The target is a family 25 glycosyltransferase from Rhodobacterales: MTSVGPRMTECLGPIRVINLVSRPDRRREFAAQLARIGLGFDHPQVSIFDAIRPDSLAGFPTLGTRGCFLSQIEVLRQARDDGLSGFVLCEDDLDFSADFEHRAPQVLEALSARDWDIFYGGFDAAAHGLVVEDGLLRLDPAQSVLCSHFMAFRRPAIEALVPYLTAITKREAGDPAGGPMHVDGAYSQFRADHPEMVTLAVSPTLGGQRASRTDIHELRWFDRLPVLRDVTQFGRRLLRALR

The starting design was a minibinder of 69 residues: MIEILEVKLFRDEDDRVYAARVAFRDLDDPSKREKIADVWFSNGYGYLPQKDPNPEEIAGIIYERYVKR

In silico complex, binder last:
Amino acid sequence: MTSVGPRMTECLGPIRVINLVSRPDRRREFAAQLARIGLGFDHPQVSIFDAIRPDSLAGFPTLGTRGCFLSQIEVLRQARDDGLSGFVLCEDDLDFSADFEHRAPQVLEALSARDWDIFYGGFDAAAHGLVVEDGLLRLDPAQSVLCSHFMAFRRPAIEALVPYLTAITKREAGDPAGGPMHVDGAYSQFRADHPEMVTLAVSPTLGGQRASRTDIHELRWFDRLPVLRDVTQFGRRLLRALR
Amino acid sequence: MIEILEVKLFRDEDDRVYAARVAFRDLDDPSKREKIADVWFSNGYGYLPQKDPNPEEIAGIIYERYVKR
């Protein structure tokens, strides 16, 4: 009946899209993704946030890292100030999965029926979550999650994240409480610090990052050295041989 | 003794490695299970490696966080 995109906004709230003004190519590409699911930038529940472009690092690894971090804070702050019960955050390099229209309706129904605070529609994680329904995992609060290109938040998380992330921007690099870092790492730190918050994730994902710079290197450290089992001696030899 | 099986690198938009997913075995663990862990280079440390991390750096971090403990 209803196209899946509008249905997602009804279930999860409005979609906020982070886009650098200098990247009209990414804006066009994401417009095509929205169209696949029955949405567009002209839809009243979809809006663009012009990504922040800082002129200094302020302890962050790069200007781009800081810009992304600040942009996500501001989108969260605006959602809080608008009184939203929830919303969807998308980066402009998100591609919805090929089977999105087939799978998303059941996922949205499951999300509507459950209490949760953070949802990952697209992610990369080392561990498996507890299966709580077909295709839906509950993630351990201590489990780190890479990528933040397709997320949804409910109001308890929105309210807690704004001051949490803002505090990170004000700490020194290397602060034990968490200094400036990539925002996906900050969400993982938040989740570890707030084990009462419920995180759900969909597997397989409903979206992926178009411009991922992920490389895989297979290293068989053990295979390069014959049958040595003493990690201390083995590691020291390998270190010297490789440097 | 650890055996590194696979390393997947994650890069930011400036092409700098900021995290790695590492598959490994602790050969001194009786189970000898394959384990997977994420290593975050910028998480609270305030820097990224200038070069891709080498196998020794990764193995050292894994040893400190997942074997030594």

Every structure and binding outcome described here was computed, with no experimental measurement behind it.

In the starting model, the binder's first strand ran beside the target strand spanning Arg213 to Leu219, joined to it by backbone hydrogen bonds. The binder's Phe10, Tyr18 and Trp40 gathered around the target's Leu146, while its Lys8 and Arg21 formed salt bridges with the target's Asp124. A script chose the swaps, and each step was made on, and compared with, the best design so far: the current lead.

The first step changed Glu6 to Ala and Arg11 to Tyr. Glu6 had rested on the target's Ile216, near the like charge of Glu218, and Arg11 had lain against the target's Arg213 while pairing with Asp215. Predicted affinity was higher, and both swaps were kept. The binder shifted, leaving Ala6 with only glancing contacts. Tyr11 lay along target residues Arg213 to Asp215, making a backbone hydrogen bond with Arg213 and a further hydrogen bond to Asp215. Longer strand pairing and less charge repulsion may both have helped.

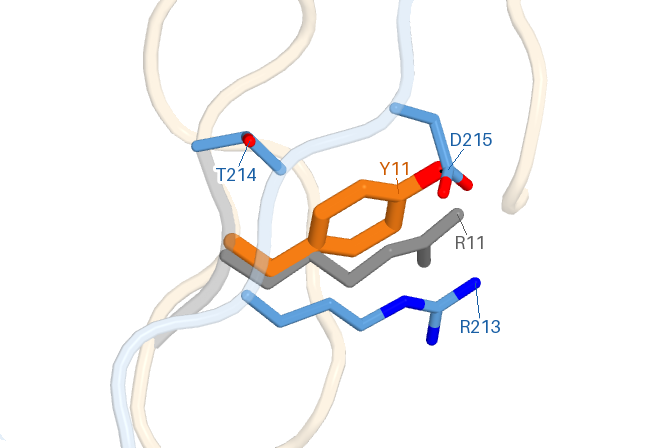
Arg11 to Tyr beside the target's Arg213, Thr214 and Asp215, with the old side chain gray, the new one orange and target residues blue. Throughout, dashed lines are the polar contacts of just the one model drawn; a bond that most other predictions lack is treated as absent in the text.

Next came Lys8 to Leu and Leu9 to Tyr, on the same strand. Besides its salt bridge, Lys8 had touched the target's Thr214, Ile216 and Leu239; Leu9 had bonded to the backbone of the target's Asp215 and leaned on His217. The pair was predicted to impair binding and was dropped. In a shifted pose, Leu8 met the target's Leu238 and Tyr9 only grazed its His217. Losing the salt bridge, the backbone bond or both could account for the decline.

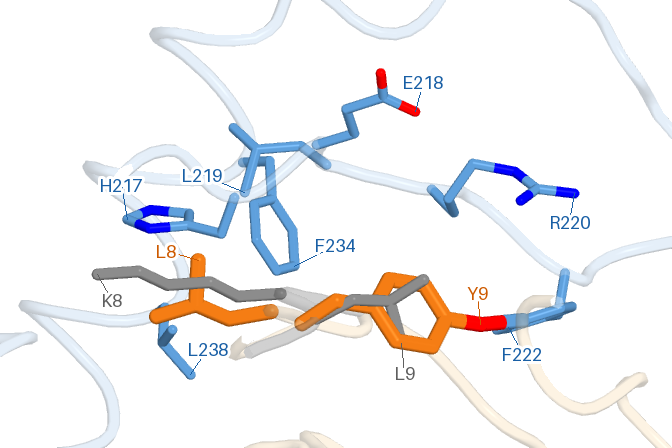
Lys8 to Leu and Leu9 to Tyr, with target residues including His217, Leu219 and Leu238.

Step three changed Phe10 to Ser, where the ring had sat among the target's Asp124, Leu146 and Thr214. Predicted affinity was far lower, and Phe10 stayed. The variant could not be placed reliably, but serine is probably too small and polar to fill the space between the target's strand and neighboring loops.

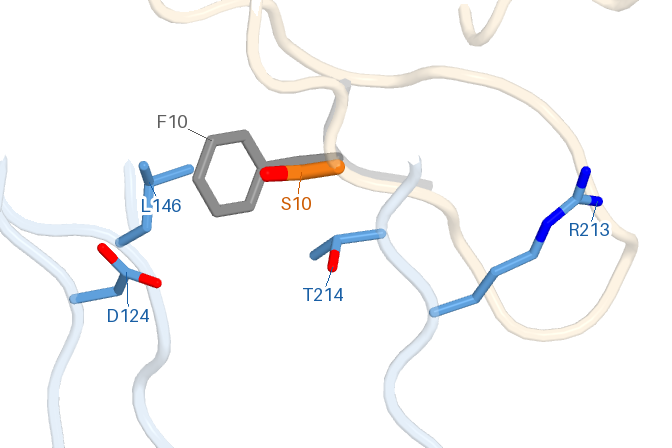
Phe10 to Ser, overlaid on the earlier pose, with the target's Asp124, Leu146, Arg213 and Thr214.

Lys8 to Ile was then tried alone, replacing the side chain that reached the target's Asp124 across Thr214 and Ile216. This was predicted to be deleterious and was set aside. No dependable pose emerged. Isoleucine offers neither a charge nor a side-chain hydrogen bond, which may suit this partly polar patch poorly.

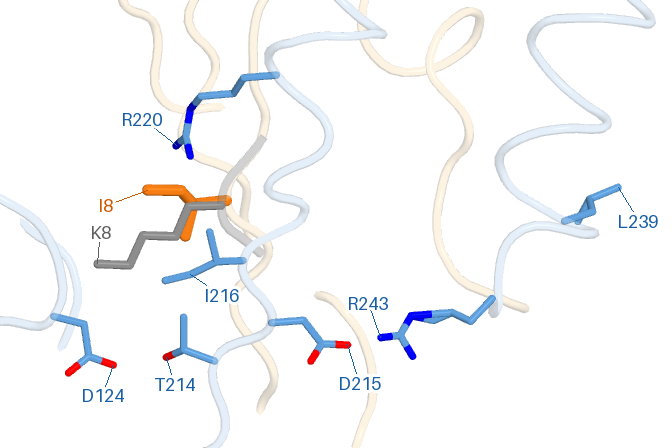
Lys8 to Ile amid target residues including Asp124, Thr214 and Ile216.

Step five combined Pro49 to Ile, in a loop, with Tyr66 to Phe, in the helix. Neither old residue had kept up contact with the target. Together the swaps were predicted to improve binding, and the variant became the current lead. As the pose adjusted, Ile49 settled against the target's Ser144, Ser188 and Gln189, and Phe66 against its His217. The binder's Ser42 and Tyr47 also gained hydrogen bonds to the target backbone at Pro180 and Gly174, respectively. A broader interface is the likely reason, though the two contributions could not be separated.

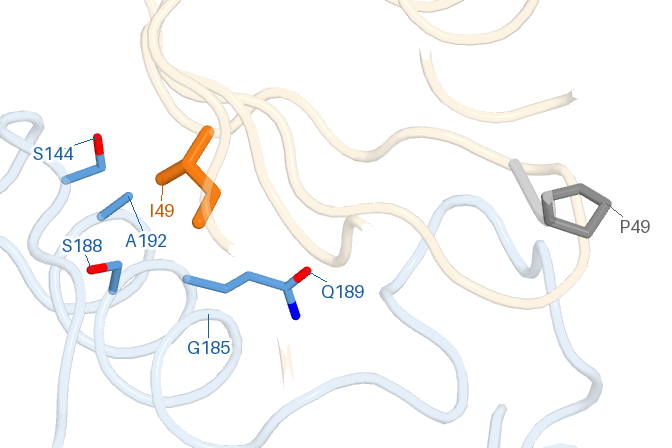
Pro49 to Ile, with the old binder overlaid on the new pose, near the target's Ser144, Ser188 and Gln189.

Pro55 to Glu followed, at a helix position with no lasting target contact. It was predicted to be severely damaging and was not adopted. The model offered no trustworthy placement, and the contacts did not explain the loss.

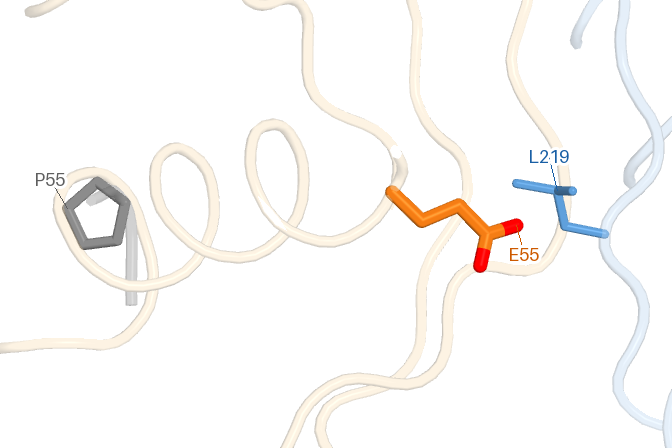
Pro55 to Glu, superimposed on the earlier pose, with the target's Leu219.

In step seven, the swaps were Asp14 to Gly and Arg21 to Asn. Asp14, in a loop, had merely brushed the target's Thr62. Arg21, on the second strand, had held the target's Asp124 by both side chain and backbone while lying over Ala125 and Ala126. Predicted affinity fell sharply, so neither was kept. The pose was uncertain. Short, neutral asparagine probably could not stand in for arginine, and glycine may also have loosened the loop.

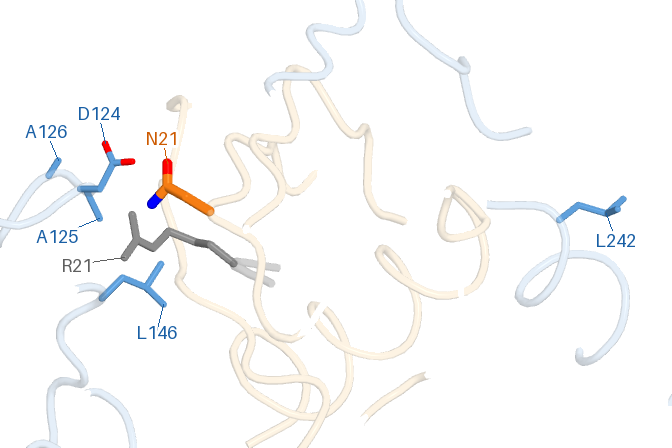
Arg21 to Asn near the target's Asp124, Ala125 and Ala126.

Glu34 to Asp shortened a loop residue that had no regular partner on the target. The swap was predicted to impair binding greatly and was discarded. No clear binding pose was found, and nothing in the contacts accounted for so large an effect.

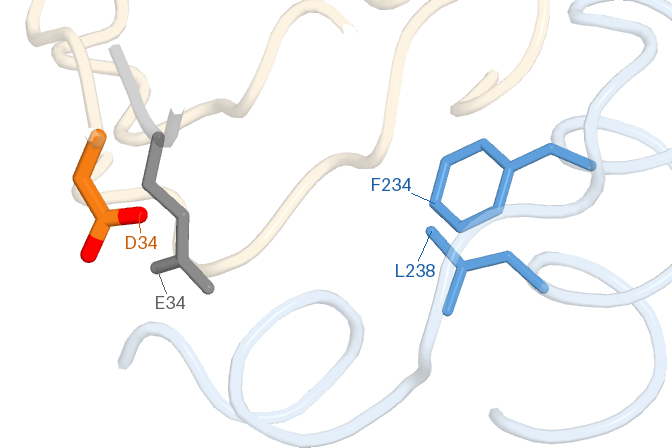
Glu34 to Asp, shown with the target's Phe234 and Leu238.

Step nine paired Lys8 to His with Arg25 to Pro. Lys8 had still bridged to the target's Asp124 and touched Thr214 and Ile216, whereas Arg25, on the second strand, had no persistent contact. The combination was predicted to be neutral, leaving the current lead in place. His8 hydrogen-bonded to the target's Thr214 and stayed against Ile216, while the binder's Arg21 traded its bonds with Asp124 for the target backbone at Ala126 and Ser144. Other polar interactions could apparently compensate for the salt bridges.

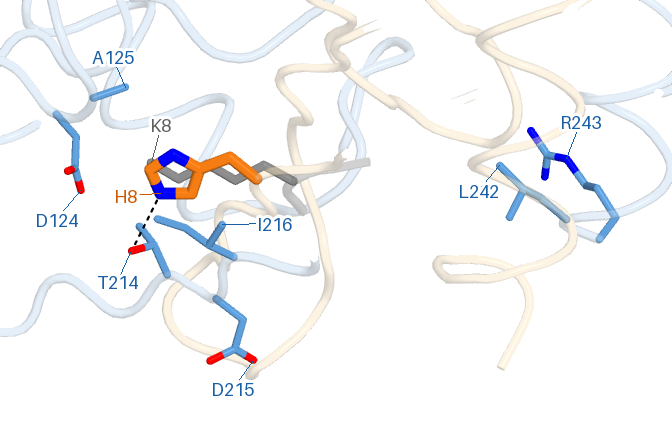
Lys8 to His among target residues including Asp124, Thr214 and Ile216.

Val39 to Ile enlarged a third-strand residue that had not engaged the target. This was predicted to be beneficial and was carried forward. Ile39 made no consistent target contact either, so the interface offered no explanation; the extra carbon may have improved packing within the binder.

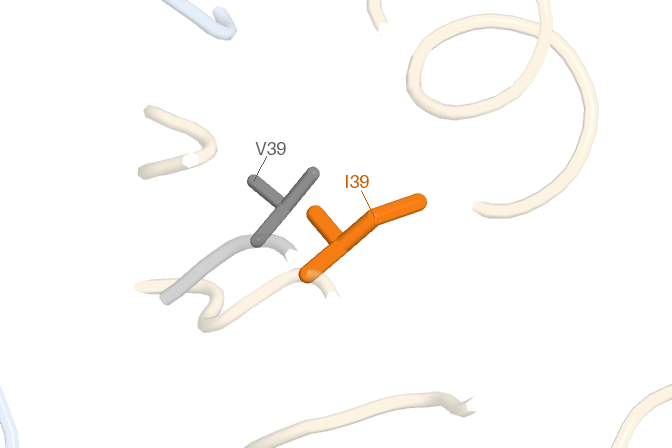
Val39 to Ile, with no target residue close enough to draw.

On the same strand, Lys35 to Arg altered another residue without a stable target partner. Predicted affinity was much lower, and lysine was retained. Arg35 found no partner either, but the binder moved. Its Arg16 gained a hydrogen bond to the backbone of the target's Pro61, while Ser42 lost the target's Pro61 and Pro180, and Tyr45 lost the target's Ala173. Those losses may have mattered, though why this swap moved the binder was unclear.

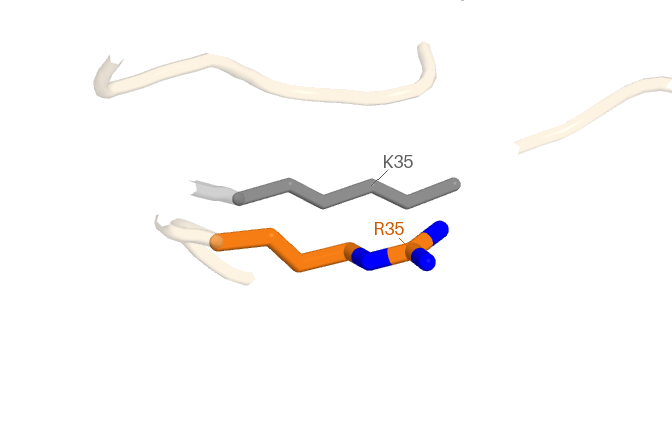
Lys35 to Arg, with no target residue within drawing distance.

Step twelve changed Asp12 to Glu and Tyr18 to Glu. The loop residue Asp12 had only skimmed the target's His182, while Tyr18, on the second strand, had nestled against the target's Leu146, His182 and Asp184 and hydrogen-bonded to that aspartate. The pair was predicted to be strongly deleterious and was rejected. There was no reliable pose to inspect, but replacing the tyrosine would remove an aromatic surface and put a negative charge near Asp184, a plausible part of the cost.

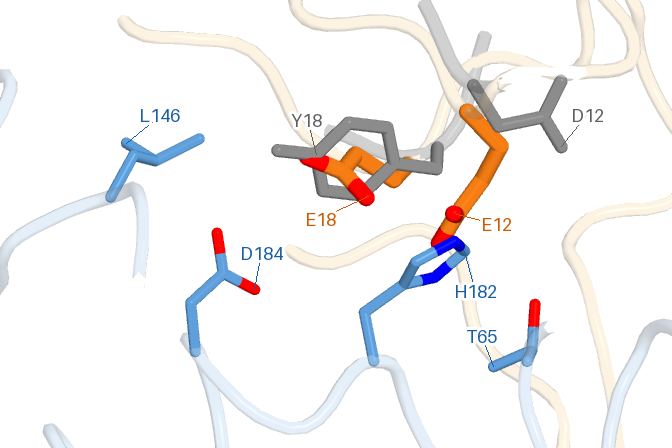
Tyr18 to Glu and Asp12 to Glu, overlaid on the earlier pose, with the target's Thr65, Leu146, His182 and Asp184.

Arg21 to Leu was next, along with Asn43 to Glu. Arg21 had covered target residues Asp124 to Ala126, and Asn43 had hydrogen-bonded from its loop to the target backbone at Gly59 and Phe60. Binding was predicted to be badly impaired, and the current lead stood. In the altered pose, Leu21 lay against the target's Leu146, Asp184 and Gly185, Glu43 had no steady partner, and the binder's Leu5, Val7 and Leu9 lost their backbone bonds to the target strand. The old polar contacts may have helped hold that pairing in position.

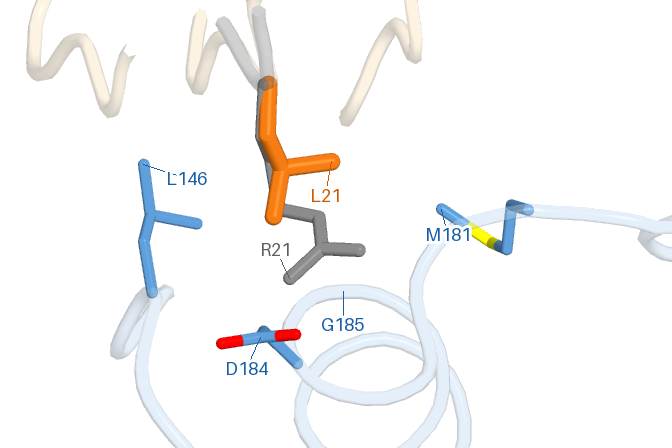
Arg21 to Leu, with the old binder overlaid on the new pose, beside the target's Leu146, Met181, Asp184 and Gly185.

Step fourteen took Glu3 to Arg and Ile49 to Pro. Glu3, on the first strand, had formed a salt bridge with the target's Arg224, and Ile49 had covered the target's Ser144, Ser188 and Gln189. Predicted affinity dropped steeply, and both swaps were abandoned. The binder shifted, and neither new residue held on to the target. Reversing the charge and removing the isoleucine's packing could each have contributed.

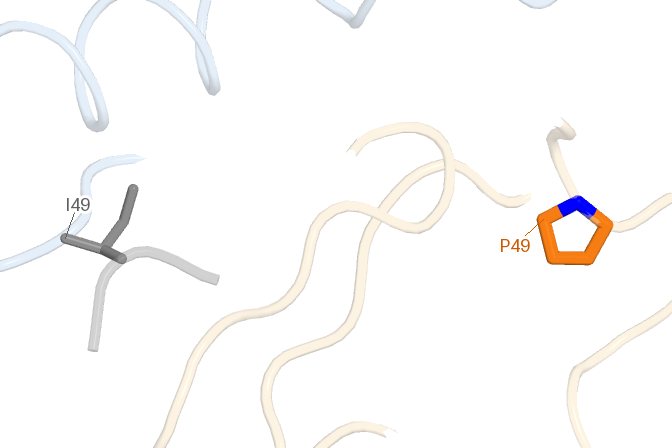
Ile49 to Pro, with the old binder superimposed on the new pose and no target residue near enough to show.

Ile49 to Pro was also tried with Gly46 to Phe. Gly46, on the fourth strand, had made no sustained target contact, while Ile49 had occupied the same patch beside the target's Ser188. This pairing was predicted to be highly damaging and was not kept. In a different pose, Pro49 bonded to the backbone of the target's Gly179 and touched Met181, and Phe46 stayed unengaged. The binder's Phe10 left the target's Asp124 and Leu146, and Glu13 lost its salt bridge to the target's Arg26. The new contacts apparently did not repay those losses.

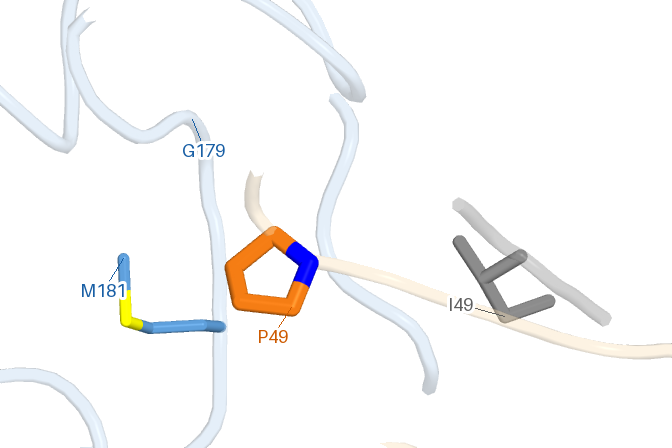
Ile49 to Pro, with the old binder overlaid on the new pose, near the target's Gly179 and Met181.

Step sixteen brought Asp38 to Thr and Asn43 to Trp. From the third strand, Asp38 had hydrogen-bonded to the target's Ser144 and touched Leu146; Asn43 had bonded to the target backbone at Gly59 and Phe60. The variant had far lower predicted affinity and was dropped. Its placement was unresolved. Threonine may not have reproduced the aspartate's hydrogen bond, and tryptophan may have been too bulky beside the target loop.

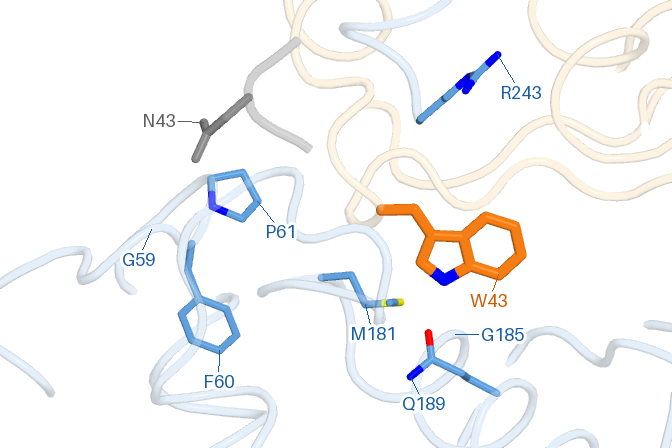
Asn43 to Trp, overlaid on the earlier pose, with target residues including Gly59, Phe60 and Pro61.

Step seventeen combined Pro55 to Glu with Ile58 to Val, at helix positions that had no enduring target contact. The pair was predicted to be advantageous and joined the current lead. Neither new residue engaged the target, so the contacts left the gain unexplained. Pro55 to Glu had fared very poorly in step six, but here the binder also carried Val58 and Ile39, suggesting that its effect depended on the surrounding fold.

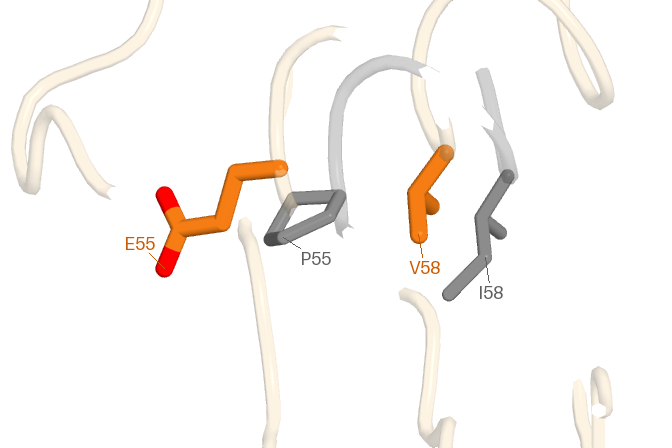
Pro55 to Glu and Ile58 to Val, with no target residue close enough to appear.

That design was the best overall, with a confidently modelled interface and far higher predicted affinity than the start. It carried Glu6 to Ala, Arg11 to Tyr, Val39 to Ile, Pro49 to Ile, Pro55 to Glu, Ile58 to Val and Tyr66 to Phe.

Its sequence was: MIEILAVKLFYDEDDRVYAARVAFRDLDDPSKREKIADIWFSNGYGYLIQKDPNEEEVAGIIYERFVKR

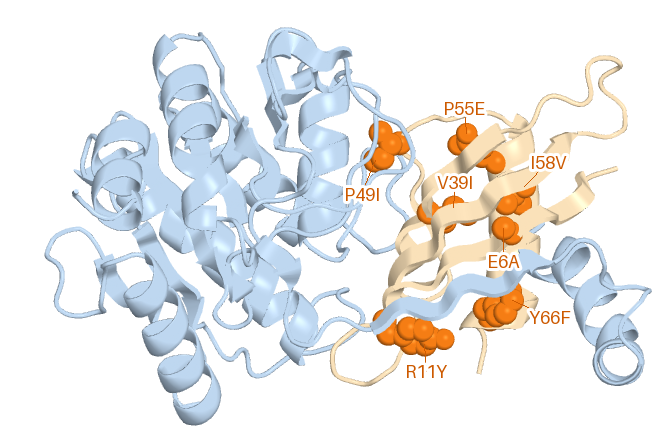
The whole final complex, with the target pale blue, the binder pale orange and side chains that differ from the start as orange spheres.

For this target, the predictions favored a binder strand paired along the target's Arg213 to Leu219, through the backbones of binder residues Leu5, Val7, Leu9 and Tyr11. Beside it, they favored aromatic side chains at binder positions 10 and 18, clustered around the target's Leu146 with the binder's Trp40, which was never varied. Hydrophobic residues widened the interface, with the binder's Ile49 near the target's Ser188 and its Phe66 against the target's His217 and Leu219.

Around that center, the preferred models kept polar partners: the binder's Lys8 and Arg21 for the target's Asp124, Asp38 for the target's Ser144, and Asn43 for the target backbone at Gly59 and Phe60. Histidine at position 8 was predicted to be tolerated in the one pairing tried.

The predictions argued against shrinking the binder's Phe10 to a small polar residue or making position 8 aliphatic. With less certainty, because the swaps came in pairs, they also disfavored an acid at binder position 18, proline at 49, and giving up the polar contacts at 21, 38 and 43. Even conservative swaps away from the interface moved predicted affinity in both directions, so each needed judging in the design that carried it.